# Editing a nanobody against a Hymenobacter STAS/SEC14 domain-containing protein

Target sequence: MASSSRLDIQYRPDLDVLTVRWLDALHPSLFQDDYHTILAQARTHNTTRWLIDVRRRPHPTPEMAAWAANVWLPQVVAALVPRRARLAYLISPSREEALRASPSLQNSVKAASNPNRGYDVAIFNNEGEANTWLLAE

Starting nanobody (VHH): QVQLVESGGGLVQPRGSLRLSCAASGFTFSIQAMSWYRQAPGKEREMVSTIIGYDGYTNYSDSVKGRFTISRDNAKNTVYLHMNSLKPEDTAVYYCNAYTPNGFPWGQGTQVTVSS

This is the structural model for those sequences.
Amino acid sequence: MASSSRLDIQYRPDLDVLTVRWLDALHPSLFQDDYHTILAQARTHNTTRWLIDVRRRPHPTPEMAAWAANVWLPQVVAALVPRRARLAYLISPSREEALRASPSLQNSVKAASNPNRGYDVAIFNNEGEANTWLLAE
Amino acid sequence: QVQLVESGGGLVQPRGSLRLSCAASGFTFSIQAMSWYRQAPGKEREMVSTIIGYDGYTNYSDSVKGRFTISRDNAKNTVYLHMNSLKPEDTAVYYCNAYTPNGFPWGQGTQVTVSS
Repeated sequence: MASSSRLDIQYRPDLDVLTVRWLDALHPSLFQDDYHTILAQARTHNTTRWLIDVRRRPHPTPEMAAWAANVWLPQVVAALVPRRARLAYLISPSREEALRASPSLQNSVKAASNPNRGYDVAIFNNEGEANTWLLAE
Repeated sequence: QVQLVESGGGLVQPRGSLRLSCAASGFTFSIQAMSWYRQAPGKEREMVSTIIGYDGYTNYSDSVKGRFTISRDNAKNTVYLHMNSLKPEDTAVYYCNAYTPNGFPWGQGTQVTVSS
């Protein structure tokens, strides 16, 4: 529904999953608009299962990442209460390798995955496994 | 340090009106989402209404939709809950809640009692 040549957002009603895929490089001037569009689509469908495919998206700047974590994610939590969002990030093999090699990146992922933040996050390199996790009870 | 202070509770007759206020400090109020929850004796705390910071989107539980209105005043760092057409089942302690990066702090609550 809210798709473009750069960002594909599809709701799967058979699975109750919102699938978000960046098809091209992240454009810095559109970063916040992309995230607000994702949230609007999630509210429209009242869906808590999100597949977030960042395999083709370069790493955001620290400022972008901080905004997503500190401004956007708390509003995701607020928009979906009393339900709890589950976000499966689908990453590239090269990003997975970089994560394995960096204790600081591992610590950042652990902090973002803290269940006390009001959402569940998991990282996958395989879409089938990500969907299995999203659909688990 | 985040602080949320509710006020405006009291005793009100059925079909009456009441306005609750929640004064917030210790975070960037204008961009954070805020909610009202309530807890009646012997029941679990339940969501009443939520207002989203970035676009002002509001959501309401079915039990209060059409009767209650949430609003915010960013200049005063205050969120309001306007309650109309009050019913005995609205009797509860009402809590303000903020959605911050560091957690979901609660206020101490304000009692609303609807009786005839």

The site on this Hymenobacter protein centred on a helical stretch from N70 to A79, flanked by H36, L39 and R43 on one side and R117 and G118 on the other. The binder's CDR2 loop faced the R43 side, CDR3 reached toward R117, and CDR1 met the central stretch. Numbering is sequential along each chain, not by an antibody scheme.

Structures and effects on binding alike were computed, reflecting a model's judgment of the interface rather than any measurement. Each edit was made on the template, meaning the best design so far.

## Trial 1: F104H

In CDR3, F104 lay against target V77, R117 and G118. Replacing it with histidine left predicted binding about the same, so the template stood. H104 only grazed target V77, N116 and R117, and binder G53 lost its backbone hydrogen bond to target Q75. Close packing at position 104 seemed to matter little.

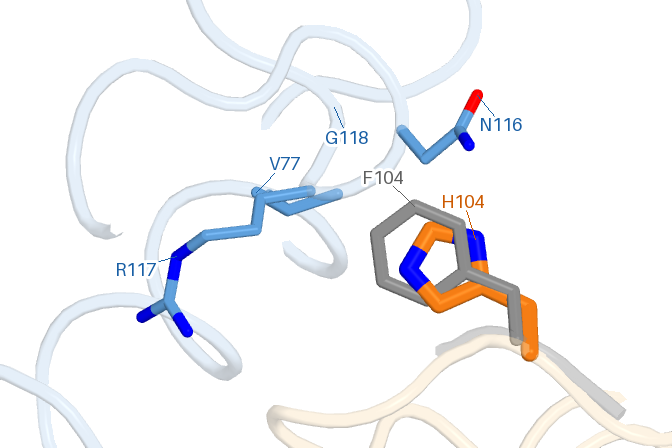
F104H beside target V77, N116, R117 and G118, with the old side chain gray, the new one orange and target residues blue. Here and below, any dashes link polar atoms that lie close in one sampled model; some don't hold up in repeat predictions, and the text doesn't count them.

## Trial 2: Q32K

Q32 of CDR1, which brushed target N70 and P74, became lysine. The predicted effect was positive, and K32 joined the template. Both K32 and its neighbour A33 now rested on target Q75, while binder I31 lost its contacts with V71 and Q75, and G53 its hydrogen bond. Lysine's long aliphatic stem may have suited Q75, though this trade of contacts did not clearly explain the gain.

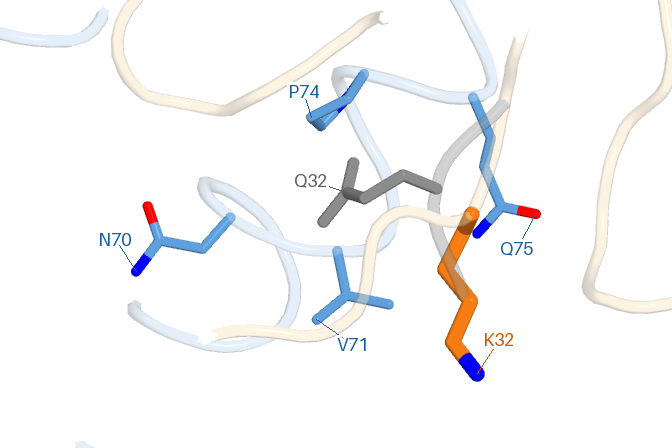
Q32K with target N70, V71, P74 and Q75.

## Trial 3: Y54F

This edit removed the hydroxyl from Y54 in CDR2, which leaned on target H36 and hydrogen-bonded to Q75 through its backbone. The model saw little difference, and tyrosine stayed. F54 kept both contacts and added target L39, while binder F29 reached N70. The hydroxyl was apparently dispensable.

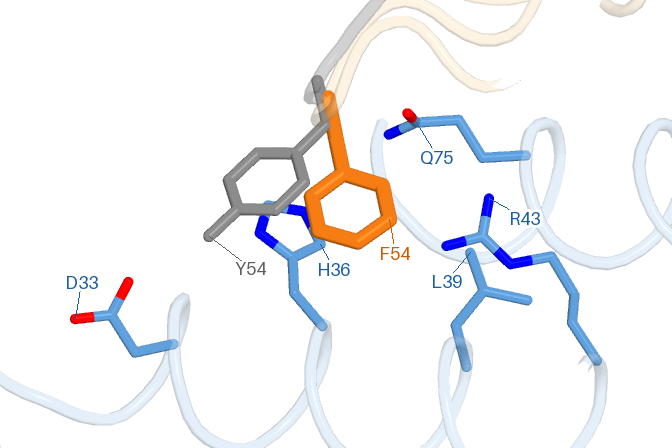
Y54F among target D33, H36, L39, R43 and Q75.

## Trial 4: Y99A

Y99 of CDR3, covering target P74, V77, A78 and V81, was changed to alanine. By the model, the variant was far less likely to bind, and it was dropped. No reliable binding arrangement emerged, probably because a methyl group could not cover that hydrophobic patch.

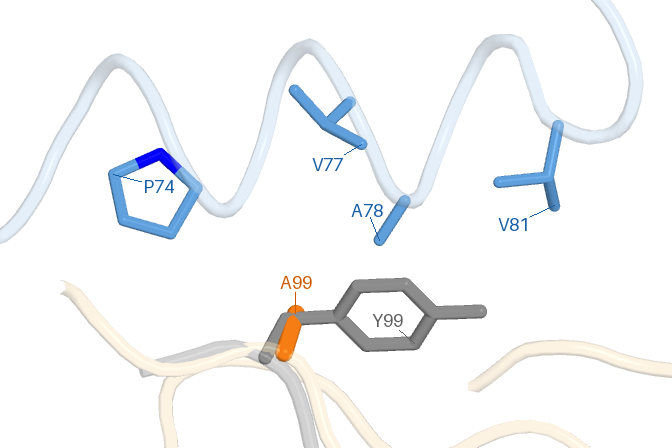
Y99A with target P74, V77, A78 and V81.

## Trial 5: Y57E

Glutamate replaced Y57, a CDR2 residue lying against target R43. The predicted effect was strongly negative, leaving the template unchanged. The model could not place this binder with confidence. Although glutamate can pair with arginine, a broad ring for R43 to lie against seemed more useful here.

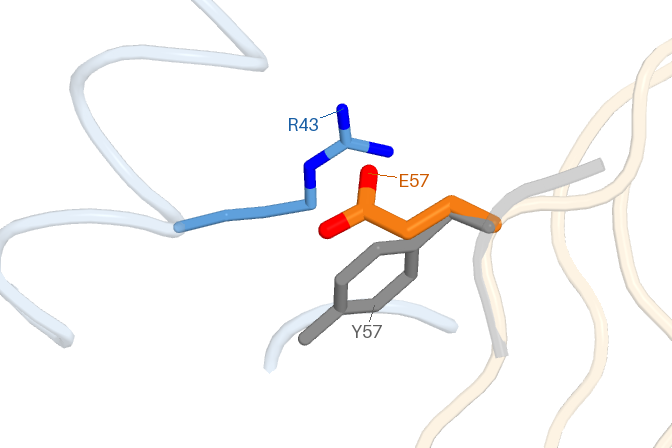
Y57E overlaid on the template's pose, with target R43.

## Trial 6: P101K

P101 in CDR3 touched target N70 and made a backbone hydrogen bond to R117. Lysine there was predicted to diminish binding sharply and was not kept. The resulting complex was too uncertain to read contacts from. Proline restricts the backbone, so it may have held CDR3 in a suitable shape.

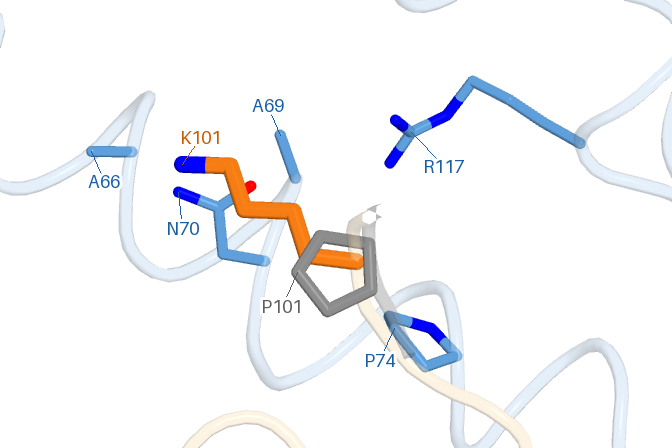
P101K overlaid on the template's pose, near target N70, P74 and R117.

## Trial 7: Y57W

Binder Y57, still resting on target R43, was changed to tryptophan. The model rated this design more likely to bind, and it became the template. W57 kept R43 and also reached target A79, suggesting that the larger indole ring bridged the two helices.

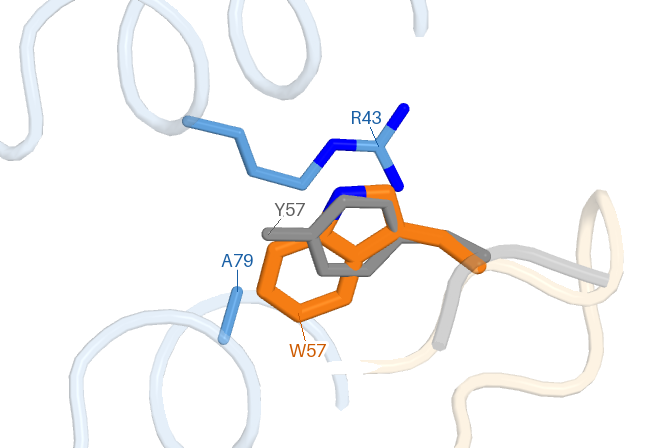
Y57W with target R43 and A79.

## Trial 8: Y54E

Glutamate took the place of binder Y54, which contacted target H36 and, through its backbone, Q75. Predicted binding fell, and the edit was discarded. E54 held no consistent contact, binder I52 shifted from target Q75 to R43, and G53 regained its bond to Q75. Losing the ring against H36 was the likely cost.

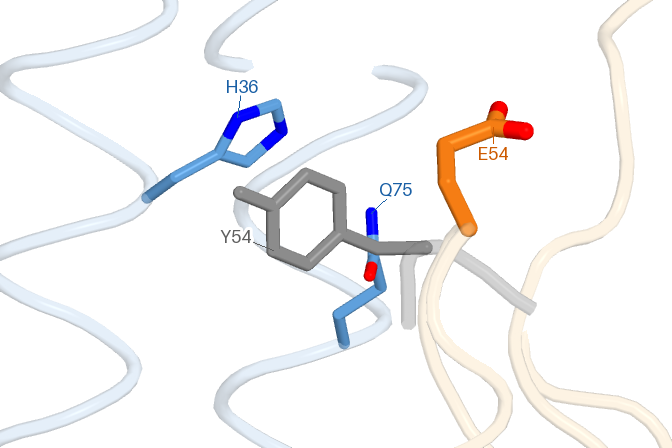
Y54E beside target H36 and Q75.

## Trial 9: D55M

D55 of CDR2 formed a salt bridge with target R43 and was swapped for methionine. This had a large negative predicted effect, so aspartate remained. M55 found no steady partner, and the binder sat differently on the target. The charge pair had probably helped fix its orientation.

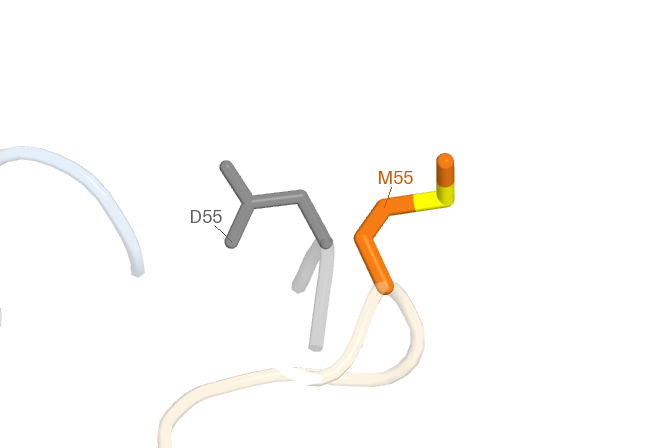
D55M, with the template binder overlaid on the variant's pose.

## Trial 10: F104Y

Binder F104, in contact with target V77, R117 and G118, became tyrosine. The predicted effect was essentially neutral, and phenylalanine was retained. Y104 touched V77 and R117 and hydrogen-bonded to the R117 backbone. A new hydrogen bond can bring little when it merely replaces one with water, which may have applied here.

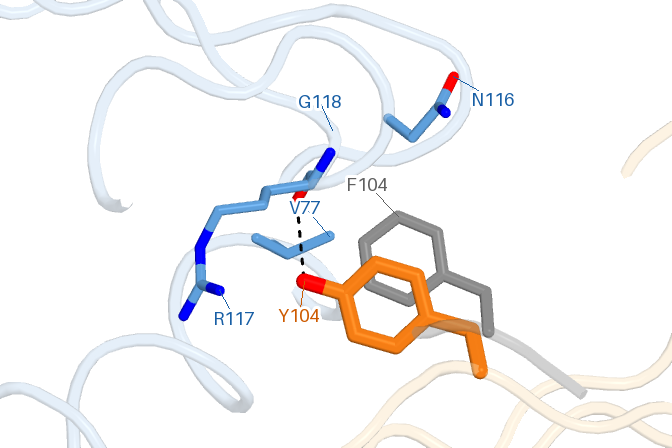
F104Y with target V77, N116, R117 and G118.

## Trial 11: Y99M

Methionine was substituted for binder Y99 over target P74, V77, A78 and V81. Binding became much less likely in the model, and Y99 stayed. As with alanine, no dependable placement was found. Hydrophobicity alone appeared insufficient, perhaps because the patch needed a broad, rigid ring.

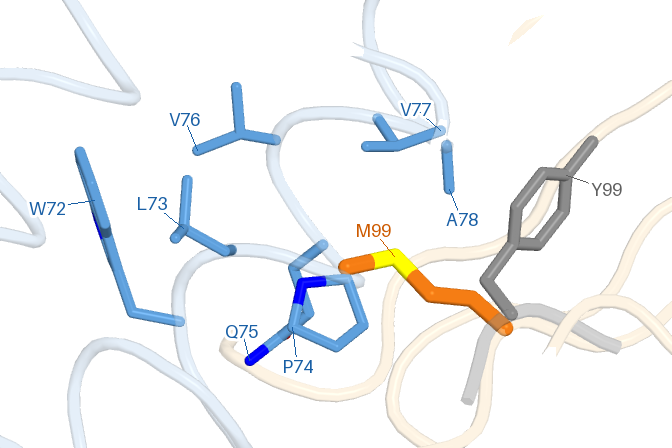
Y99M overlaid on the template's pose, along target W72 to A78.

## Trial 12: W57F

Binder W57, spanning target R43 and A79, was changed to phenylalanine. The edit was predicted to diminish binding and was set aside. F57 touched the same residues, so the contacts alone did not explain the drop, though a smaller ring presumably buried less surface.

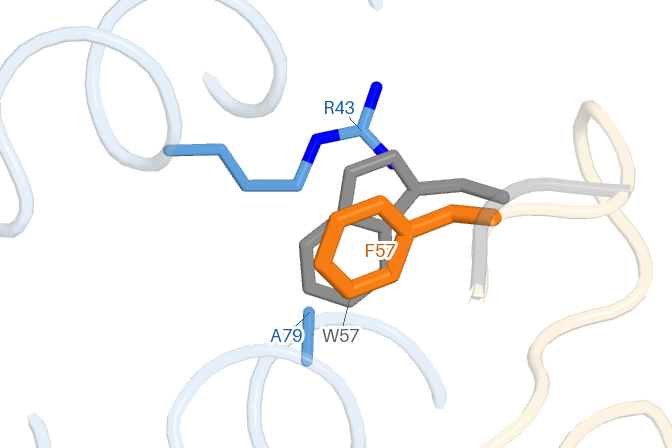
W57F beside target R43 and A79.

## Trial 13: I52H

I52 in CDR2 nestled against target Q75 and A79. With histidine there, the predicted effect was severely negative, and isoleucine was kept. The model settled on no convincing complex. A flat, polar ring may have fitted poorly in a space suited to a branched hydrocarbon.

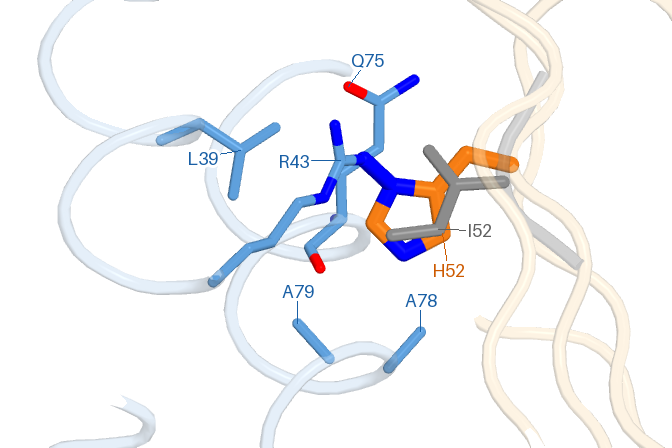
I52H among target L39, R43, Q75, A78 and A79.

## Trial 14: W57V

Valine replaced binder W57, the ring lying on target R43 and A79. The model judged binding far less likely, so the template held. The binder's position became uncertain. Together with the glutamate and phenylalanine results, this pointed to a need for a large aromatic face.

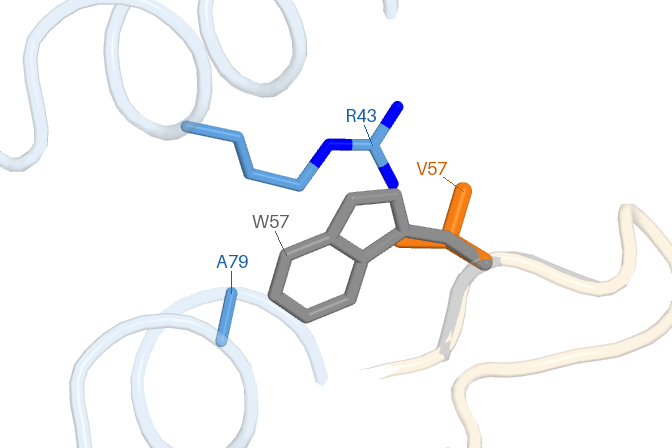
W57V overlaid on the template's pose, with target R43 and A79.

## Trial 15: T100A

T100 of CDR3, which only skimmed target P74, became alanine. The predicted effect was negative, and the edit was not carried forward. A100 skimmed P74 too, so contacts offered no explanation. The branched threonine may have supported the loop's shape.

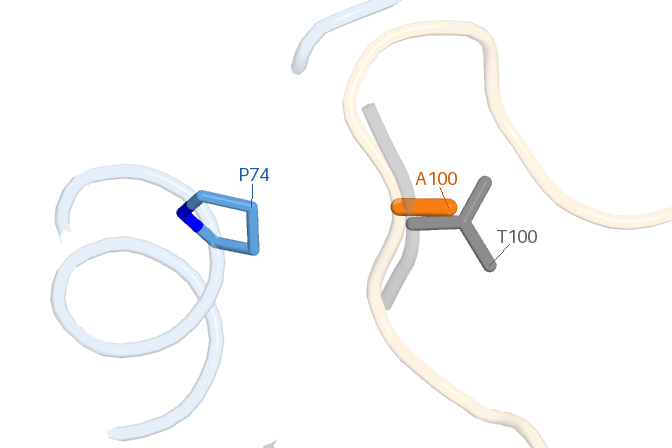
T100A next to target P74.

## Trial 16: Y54L

Binder Y54, with its ring on target H36 and its backbone bonded to Q75, was changed to leucine. This was predicted to diminish binding greatly and was rejected. L54 kept the hydrogen bond and lay against Q75, but lost H36. Since only phenylalanine had matched tyrosine, an aromatic ring seemed to be what counted.

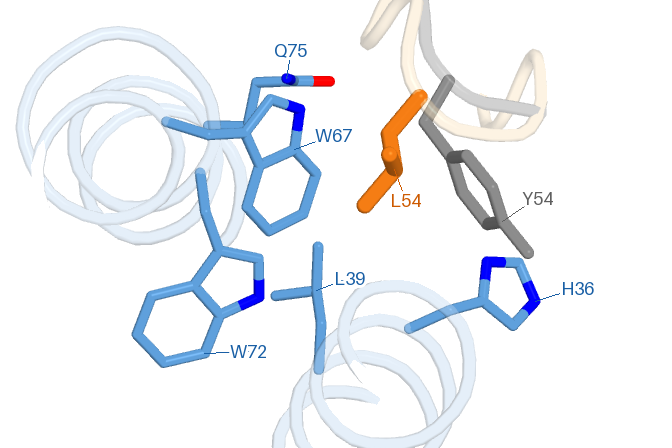
Y54L with target H36, L39, W67, W72 and Q75.

## Trial 17: N59R

N59 in CDR2 had no lasting contact with the target and was replaced by arginine. The edit was predicted to boost binding and entered the template. R59 hydrogen-bonded to the backbone of target A79 and V81. Binder T50 also gained a bond to the A78 backbone, and G53 recovered its bond to Q75. Arginine likely had the length to reach free carbonyls where the target helix ended.

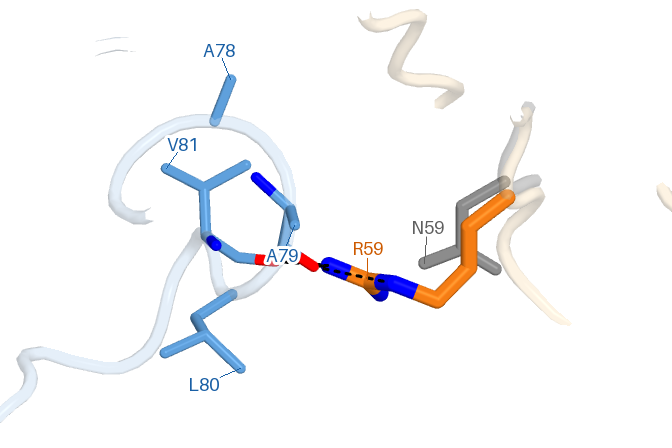
N59R alongside target A78, A79, L80 and V81.

## The final design: Q32K, Y57W and N59R

The best design carried these three edits. By the model, it was far more likely to bind than the starting nanobody, and its interface was predicted with confidence.

Final sequence: QVQLVESGGGLVQPRGSLRLSCAASGFTFSIKAMSWYRQAPGKEREMVSTIIGYDGWTRYSDSVKGRFTISRDNAKNTVYLHMNSLKPEDTAVYYCNAYTPNGFPWGQGTQVTVSS

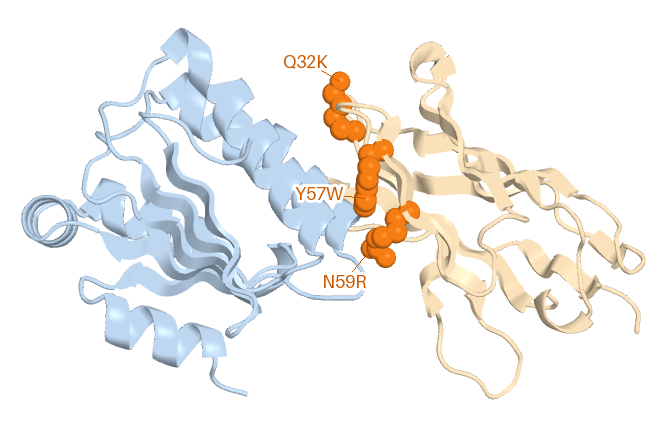
The whole final complex, with the target pale blue, the binder pale orange and the side chains from Q32K, Y57W and N59R as orange spheres.

## What this target wants from a binder

The predictions favored three aromatic anchors on the binder: Y99 over target P74, V77, A78 and V81, tyrosine or phenylalanine at 54 against H36, and tryptophan at 57 across R43 and A79. Around these, they favored acidic D55 paired with target R43, aliphatic I52 and long K32 beside Q75, and R59 donating hydrogen bonds to the helix end. Binder T100 and P101 were worth keeping, possibly for loop shape, while position 104 accepted all three rings tried.

The changes to avoid, by the same predictions, were non-aromatic side chains at 54, 57 or 99, even hydrophobic ones, along with a polar ring at 52 and loss of the charge at 55.